The target was an N-acetyltransferase domain-containing protein from a Gammaproteobacteria bacterium.

Target sequence: MNLAKKSLATSFTTKRLIVRCHEKNDMEPLYEAARESIKQVYPFLPWCHPNYKKNDSKIWLEHSASQWASNNAYNFAIYDKLSGRFIGGCGLNRIDDHPVANLGYWIRSSEMNKGYATEAAIGLIEYGFRNLSFFRIEIIMSVNNPASKLVAEKSGGIFEGILKNRLFLHNTLHDAFLYAVTP

Starting nanobody, numbered sequentially along the chain: QVQLQESGGGLVQAGDSLRLSCTTSGSIFSISTMGWFRQAPGEEREFGASISSSDYPEYADSVKGRFTISRDNAKNTVYLQMNSLKAEDTAVYYCAAGPLDLVSPDYRYRYWGQGTQVTVSS

All structures and binding effects described here were computed and, however plausible, remain unmeasured.

## Step 1: I31F

Binder I31, in CDR1, rested against target helix residues I59 and H63. The I31F variant was predicted to bind about as well as the parent, which was retained. F31 touched only H63, which also gained a hydrogen bond to the binder's L100 backbone, so gains and losses may have cancelled.

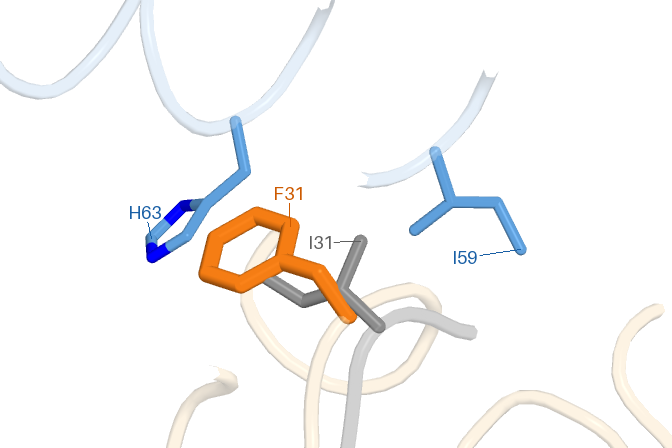
I31F near target I59 and H63, with the old side chain gray, the new one orange and target residues blue. Here and below, any dashes link polar atoms that lie close in one sampled model; the text follows the consensus of the predictions, so the two can differ.

## Step 2: D101L

Binder D101, in CDR3, hydrogen-bonded to target strand residue N93. With D101L, binding was expected to be poorer. Leucine contacted N93 without that bond, and binder V103 lost target G89. A bulkier, nonpolar group probably suited this polar spot badly.

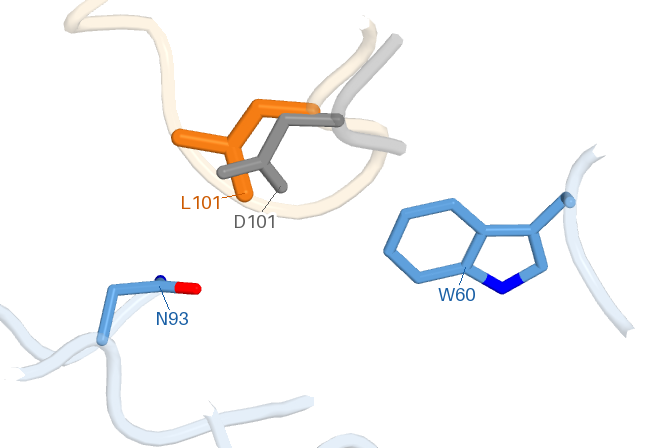
D101L with target W60 and N93.

## Step 3: Y56L

Binder Y56, in CDR2, lay against target loop residues H49 and P50. Swapping in leucine left a weaker predicted binder. L56 made no stable contact, and binder E58 lost its hydrogen bonds to target Y42 and H170, suggesting that the aromatic ring helped seat the surrounding segment.

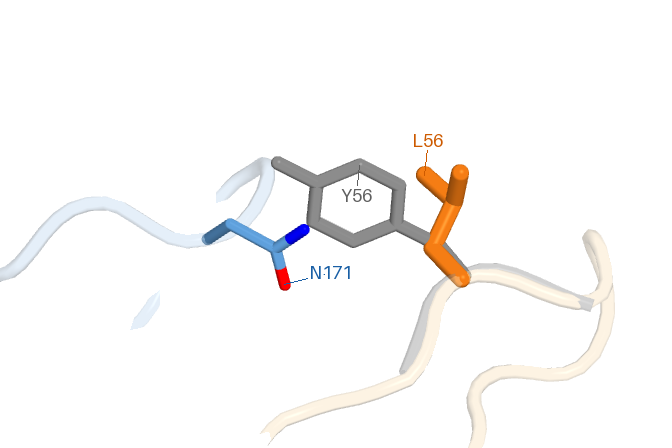
Y56L with target N171, the old binder superposed on the new pose.

## Step 4: Y56V/P99V/D101E

Binder Y56 contacted target H49 and P50, and D101 bonded to target N93, while P99 in CDR3 had no stable partner. Of parent and variant, the parent was the better predicted binder. V99 reached target H63, but V56 lost contact and E101 only grazed target W47 and N93. Losing the tyrosine may have sufficed, although the mutations were not separated.

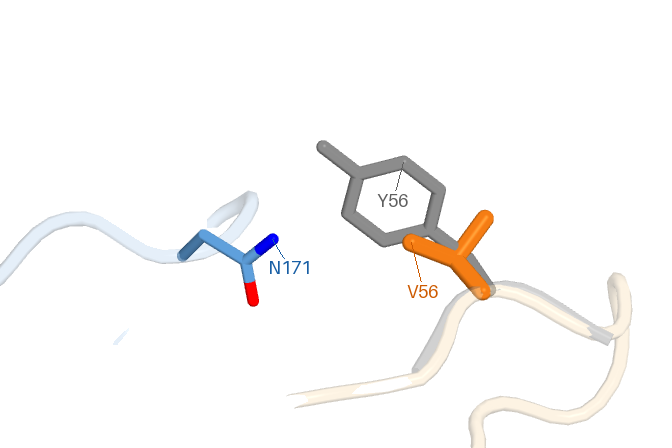
Y56V with target N171, the old binder overlaid on the new pose.

## Step 5: Y56G

This mutation removed the binder side chain that lay on target H49 and P50. Predicted binding suffered. G56 had no lasting contact, and hydrogen bonds disappeared from binder S54 to target D56 and from binder E58 to target Y42 and H170. The ring again appeared to support its neighbours.

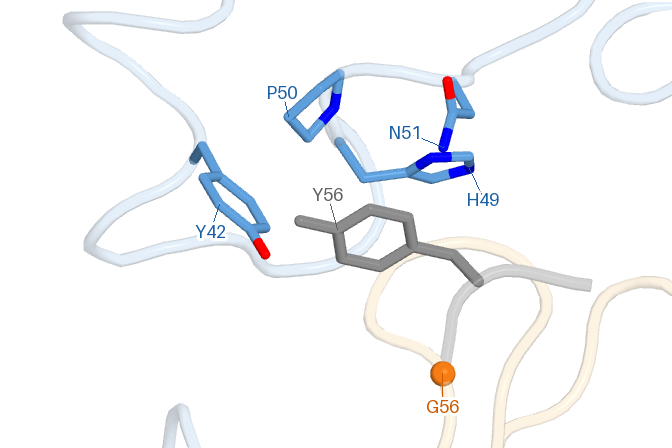
Y56G with target Y42, H49, P50 and N51.

## Step 6: Y56R/V103A/P105R

Besides Y56, this step changed two binder CDR3 residues. V103 lay against target strand residues G89, C90 and G104 and paired backbones with target Y105, while P105 touched target L45 and I140. Computed affinity worsened sharply. No reliable pose emerged, so contacts could not explain the loss or assign it to one mutation.

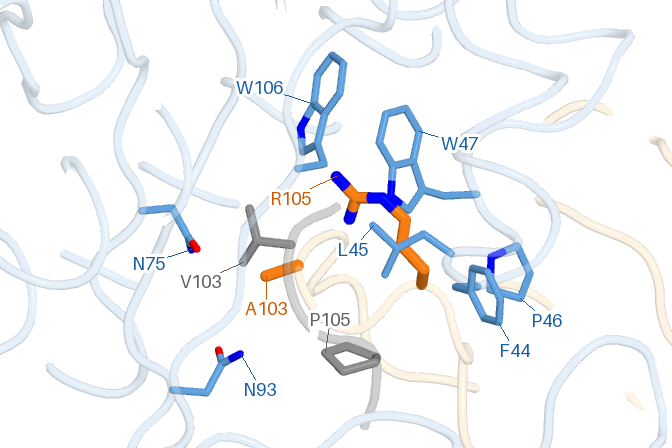
P105R and V103A superposed on the parent's pose, with target F44, L45, P46, W47, N75, N93 and W106.

## Step 7: S53E/S54M/L102R

In the binder's CDR2, S53 grazed target D56, and S54 hydrogen-bonded to target H49, D56 and, through backbone, N51. Binder L102 in CDR3 sat among target L30, W47 and W60, with a backbone bond to W47. The variant was predicted to bind worse.

E53 skimmed target H49, and M54 touched it without the serine's bonds. R102 lost target L30 but reached Y52 and the D56 backbone. The missing bonds or the charge in a hydrophobic pocket may have been responsible.

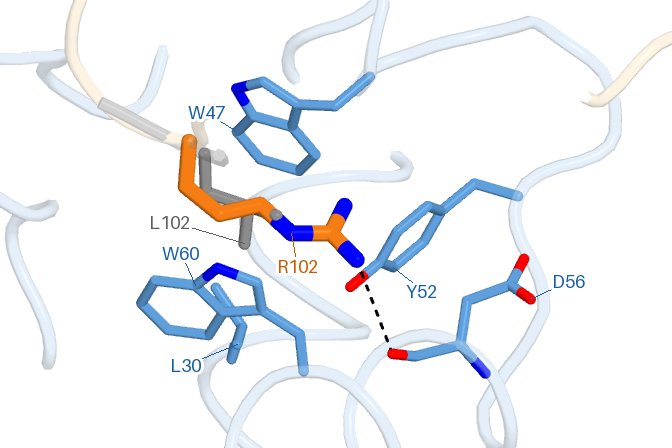
L102R with target L30, W47, Y52, D56 and W60.

## Step 8: E58L

Binder E58, in CDR2, hydrogen-bonded to target Y42, H170 and N171. With leucine there, binding was expected to be poorer. L58 found no stable partner, presumably because a hydrocarbon could not replace the carboxylate among these polar groups.

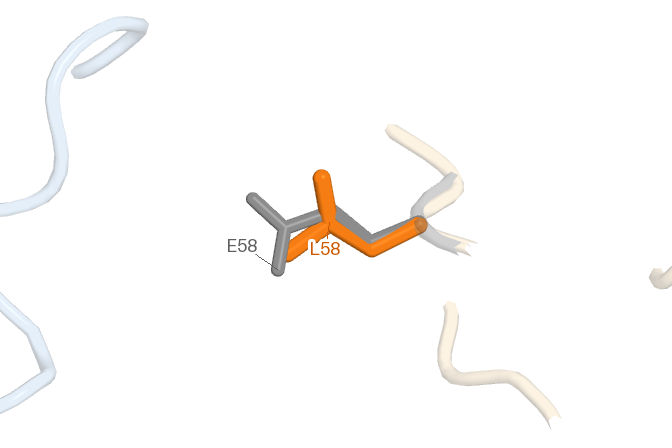
E58L with the old binder overlaid on the new pose and no target residue close enough to draw.

## Step 9: L102P

Binder L102 occupied the pocket formed by target L30, W47 and W60. Introducing proline gave a weaker predicted binder. P102 kept the tryptophan contacts and the backbone bond but no longer reached L30, and binder framework residue F47 lost target F168. The compact ring probably underfilled the pocket.

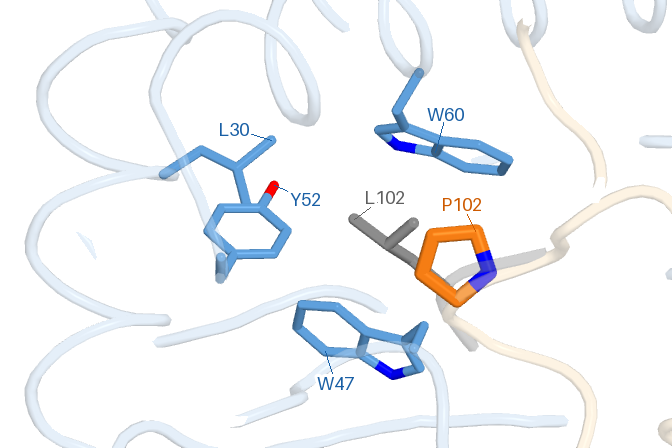
L102P with target L30, W47, Y52 and W60.

## Step 10: S30F/S50N/S54A

Binder S30 (CDR1) and S50 (CDR2) only brushed target I59 and N171, respectively, whereas S54 bonded to target H49, N51 and D56. Between parent and variant, the predictions favored the parent. F30 remained marginal, and N50 and A54 had no stable contacts. Removing the S54 hydroxyl was a plausible cause, though it was not tested alone.

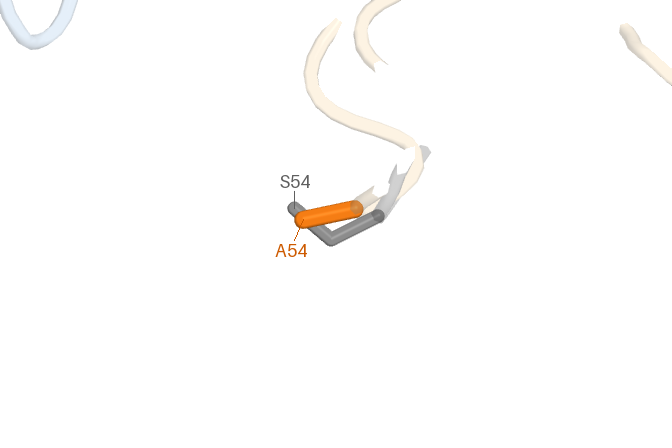
S54A with the old binder superposed on the new pose and no target residue within drawing range.

## Step 11: L102F

This mutation again replaced the binder leucine held by target L30, W47 and W60. Predicted binding improved, and the variant became the parent. F102 preserved those contacts and the backbone bond while adding target Y52. A larger, flat, nonpolar ring likely filled this aromatic pocket more completely.

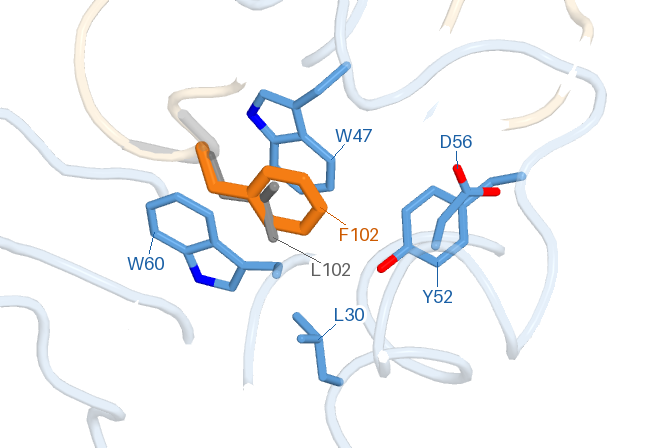
L102F with target L30, W47, Y52, D56 and W60.

## Step 12: I31T/S54L/V103Q

Binder I31 touched target I59 and H63, S54 bonded to target H49 and D56, and V103 lay on target C90 and G104. Computed affinity fell steeply.

T31 hydrogen-bonded to target H63, L54 touched target W47, D56 and I59, and Q103 reached target W60 and bonded to the C90 backbone. However, the S54 bonds vanished and binder F102 lost target L30. Glutamine may have crowded the pocket, but the contacts did not readily explain so large a drop.

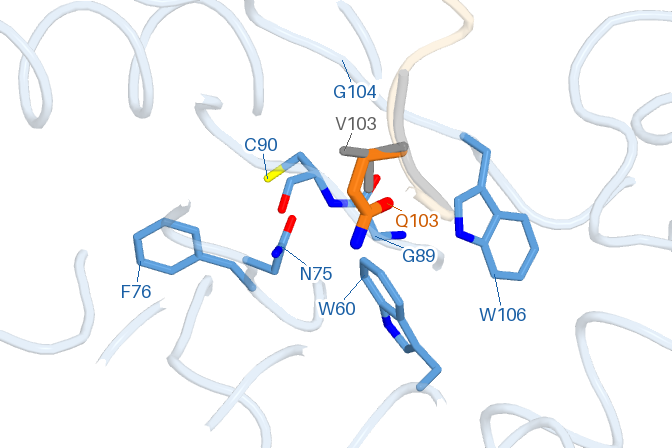
V103Q with target W60, N75, F76, G89, C90, G104 and W106.

## Step 13: D101H

Binder D101 still hydrogen-bonded to target N93. The D101H variant was predicted to bind less well. Histidine also bonded to N93 and pressed against it, so that bond alone was evidently insufficient. As with leucine, added bulk may have been the problem.

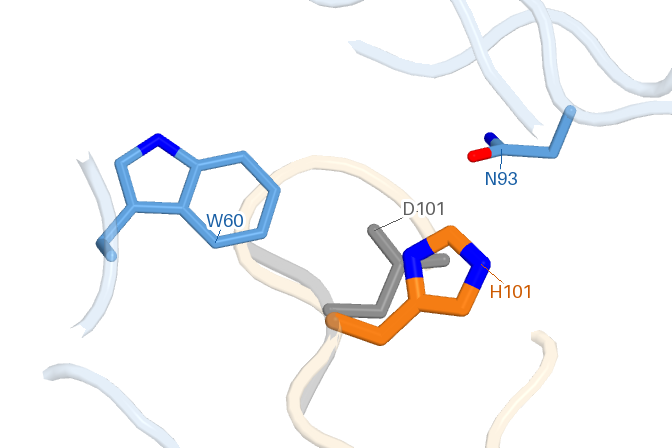
D101H with target W60 and N93.

## Step 14: E58I

In this parent, binder E58 bonded to target Y42 and H170. With E58I, weaker binding was expected. Isoleucine contacted target F168 instead, the pose shifted, and binder S54 lost its bond to target H49. The glutamate's polar contacts probably helped fix the binder's orientation.

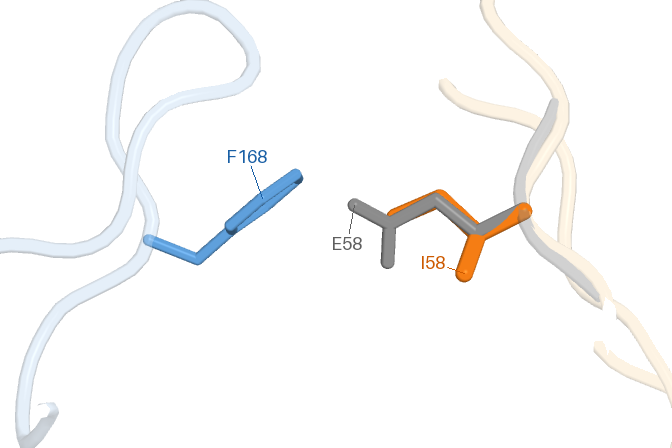
E58I with target F168, the old binder overlaid on the new pose.

## Step 15: P105K

Binder P105 now touched target L45 and L167. Swapping in lysine produced a stronger predicted binder, which became the parent. K105 contacted target L45, M141 and S148 and hydrogen-bonded to the backbone of target Y105. Binder Y107 also gained target P46 and backbone pairing with target F168. Lysine's reach, and perhaps a backbone freed from proline, likely let CDR3 settle more closely.

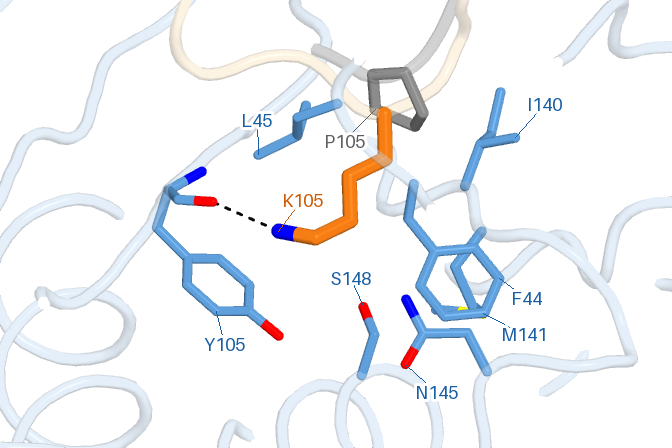
P105K with target F44, L45, Y105, I140, M141, N145 and S148.

## Step 16: S53I/D101S/Y107V

Binder S53 had no stable contact, D101 bonded to target N93, and Y107 in CDR3 touched target P46 and L169 while pairing backbones with F168. Of the two designs, the variant was the better predicted binder and was carried forward.

I53 gained target I59, S101 only grazed target W47, W60 and N93, and V107 kept the tyrosine's contacts. The new hydrophobic contact may have helped, as may valine's preference for an extended backbone, but no mutation could be credited individually.

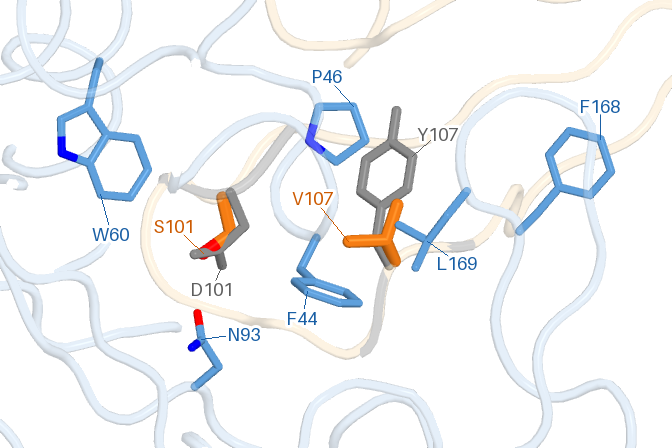
Y107V and D101S with target F44, P46, W60, N93, F168 and L169.

## Step 17: S30T/Y56G/F102S

Binder S30 brushed target I59, Y56 lay on target H49, P50 and N51, and F102 filled the pocket around target W47 and W60. Predicted binding suffered severely, and the parent was retained. No dependable pose was obtained. Removing two aromatic anchors together was a likely cause, though their shares were unresolved.

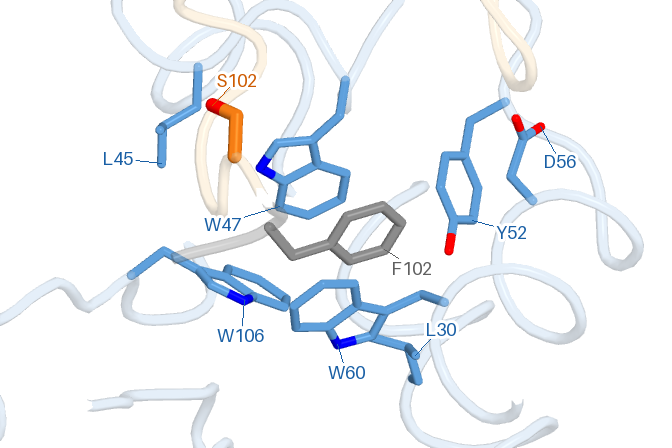
F102S superposed on the parent's pose, with target L30, L45, W47, Y52, D56, W60 and W106.

## Final design and target preferences

The best design came from step 16 and carried S53I/D101S/L102F/P105K/Y107V. It was predicted to bind far better than the starting nanobody, with a confidently modelled interface.

Final sequence: QVQLQESGGGLVQAGDSLRLSCTTSGSIFSISTMGWFRQAPGEEREFGASISISDYPEYADSVKGRFTISRDNAKNTVYLQMNSLKAEDTAVYYCAAGPLSFVSKDVRYRYWGQGTQVTVSS

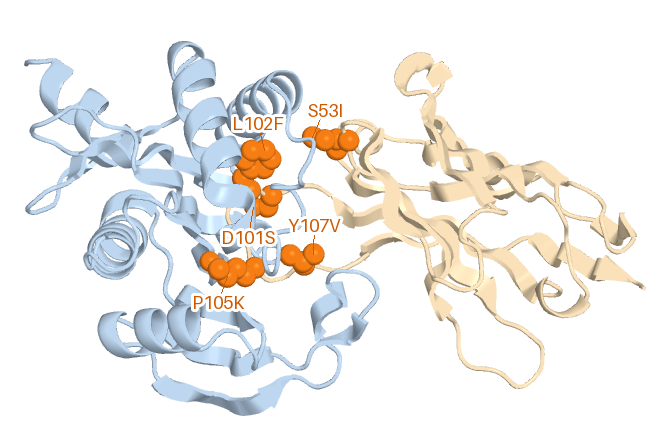
The final complex, with the target pale blue, the binder pale orange and side chains differing from the start shown as orange spheres.

In the binder's CDR3, the predictions favored phenylalanine at 102 for the pocket of target L30, W47, Y52 and W60, and lysine at 105 to reach past target L45. Binder V103 and V107 paired backbones with target Y105 and F168, and binder D106 formed a salt bridge with target R166. In CDR2, the predictions favored an aromatic Y56 against target H49 and P50, and a polar E58 facing target Y42 and H170. They also appeared to favor S54, bonded to target H49 and D56, although it was never changed alone. Binder I53, S101 and V107 were supported only as a set.

The predictions disfavored nonaromatic residues at binder position 56, aliphatic residues at 58, side chains larger than aspartate at 101 and proline at 102. Every variant that replaced binder S54 or V103 also had poorer predicted binding, always alongside other mutations.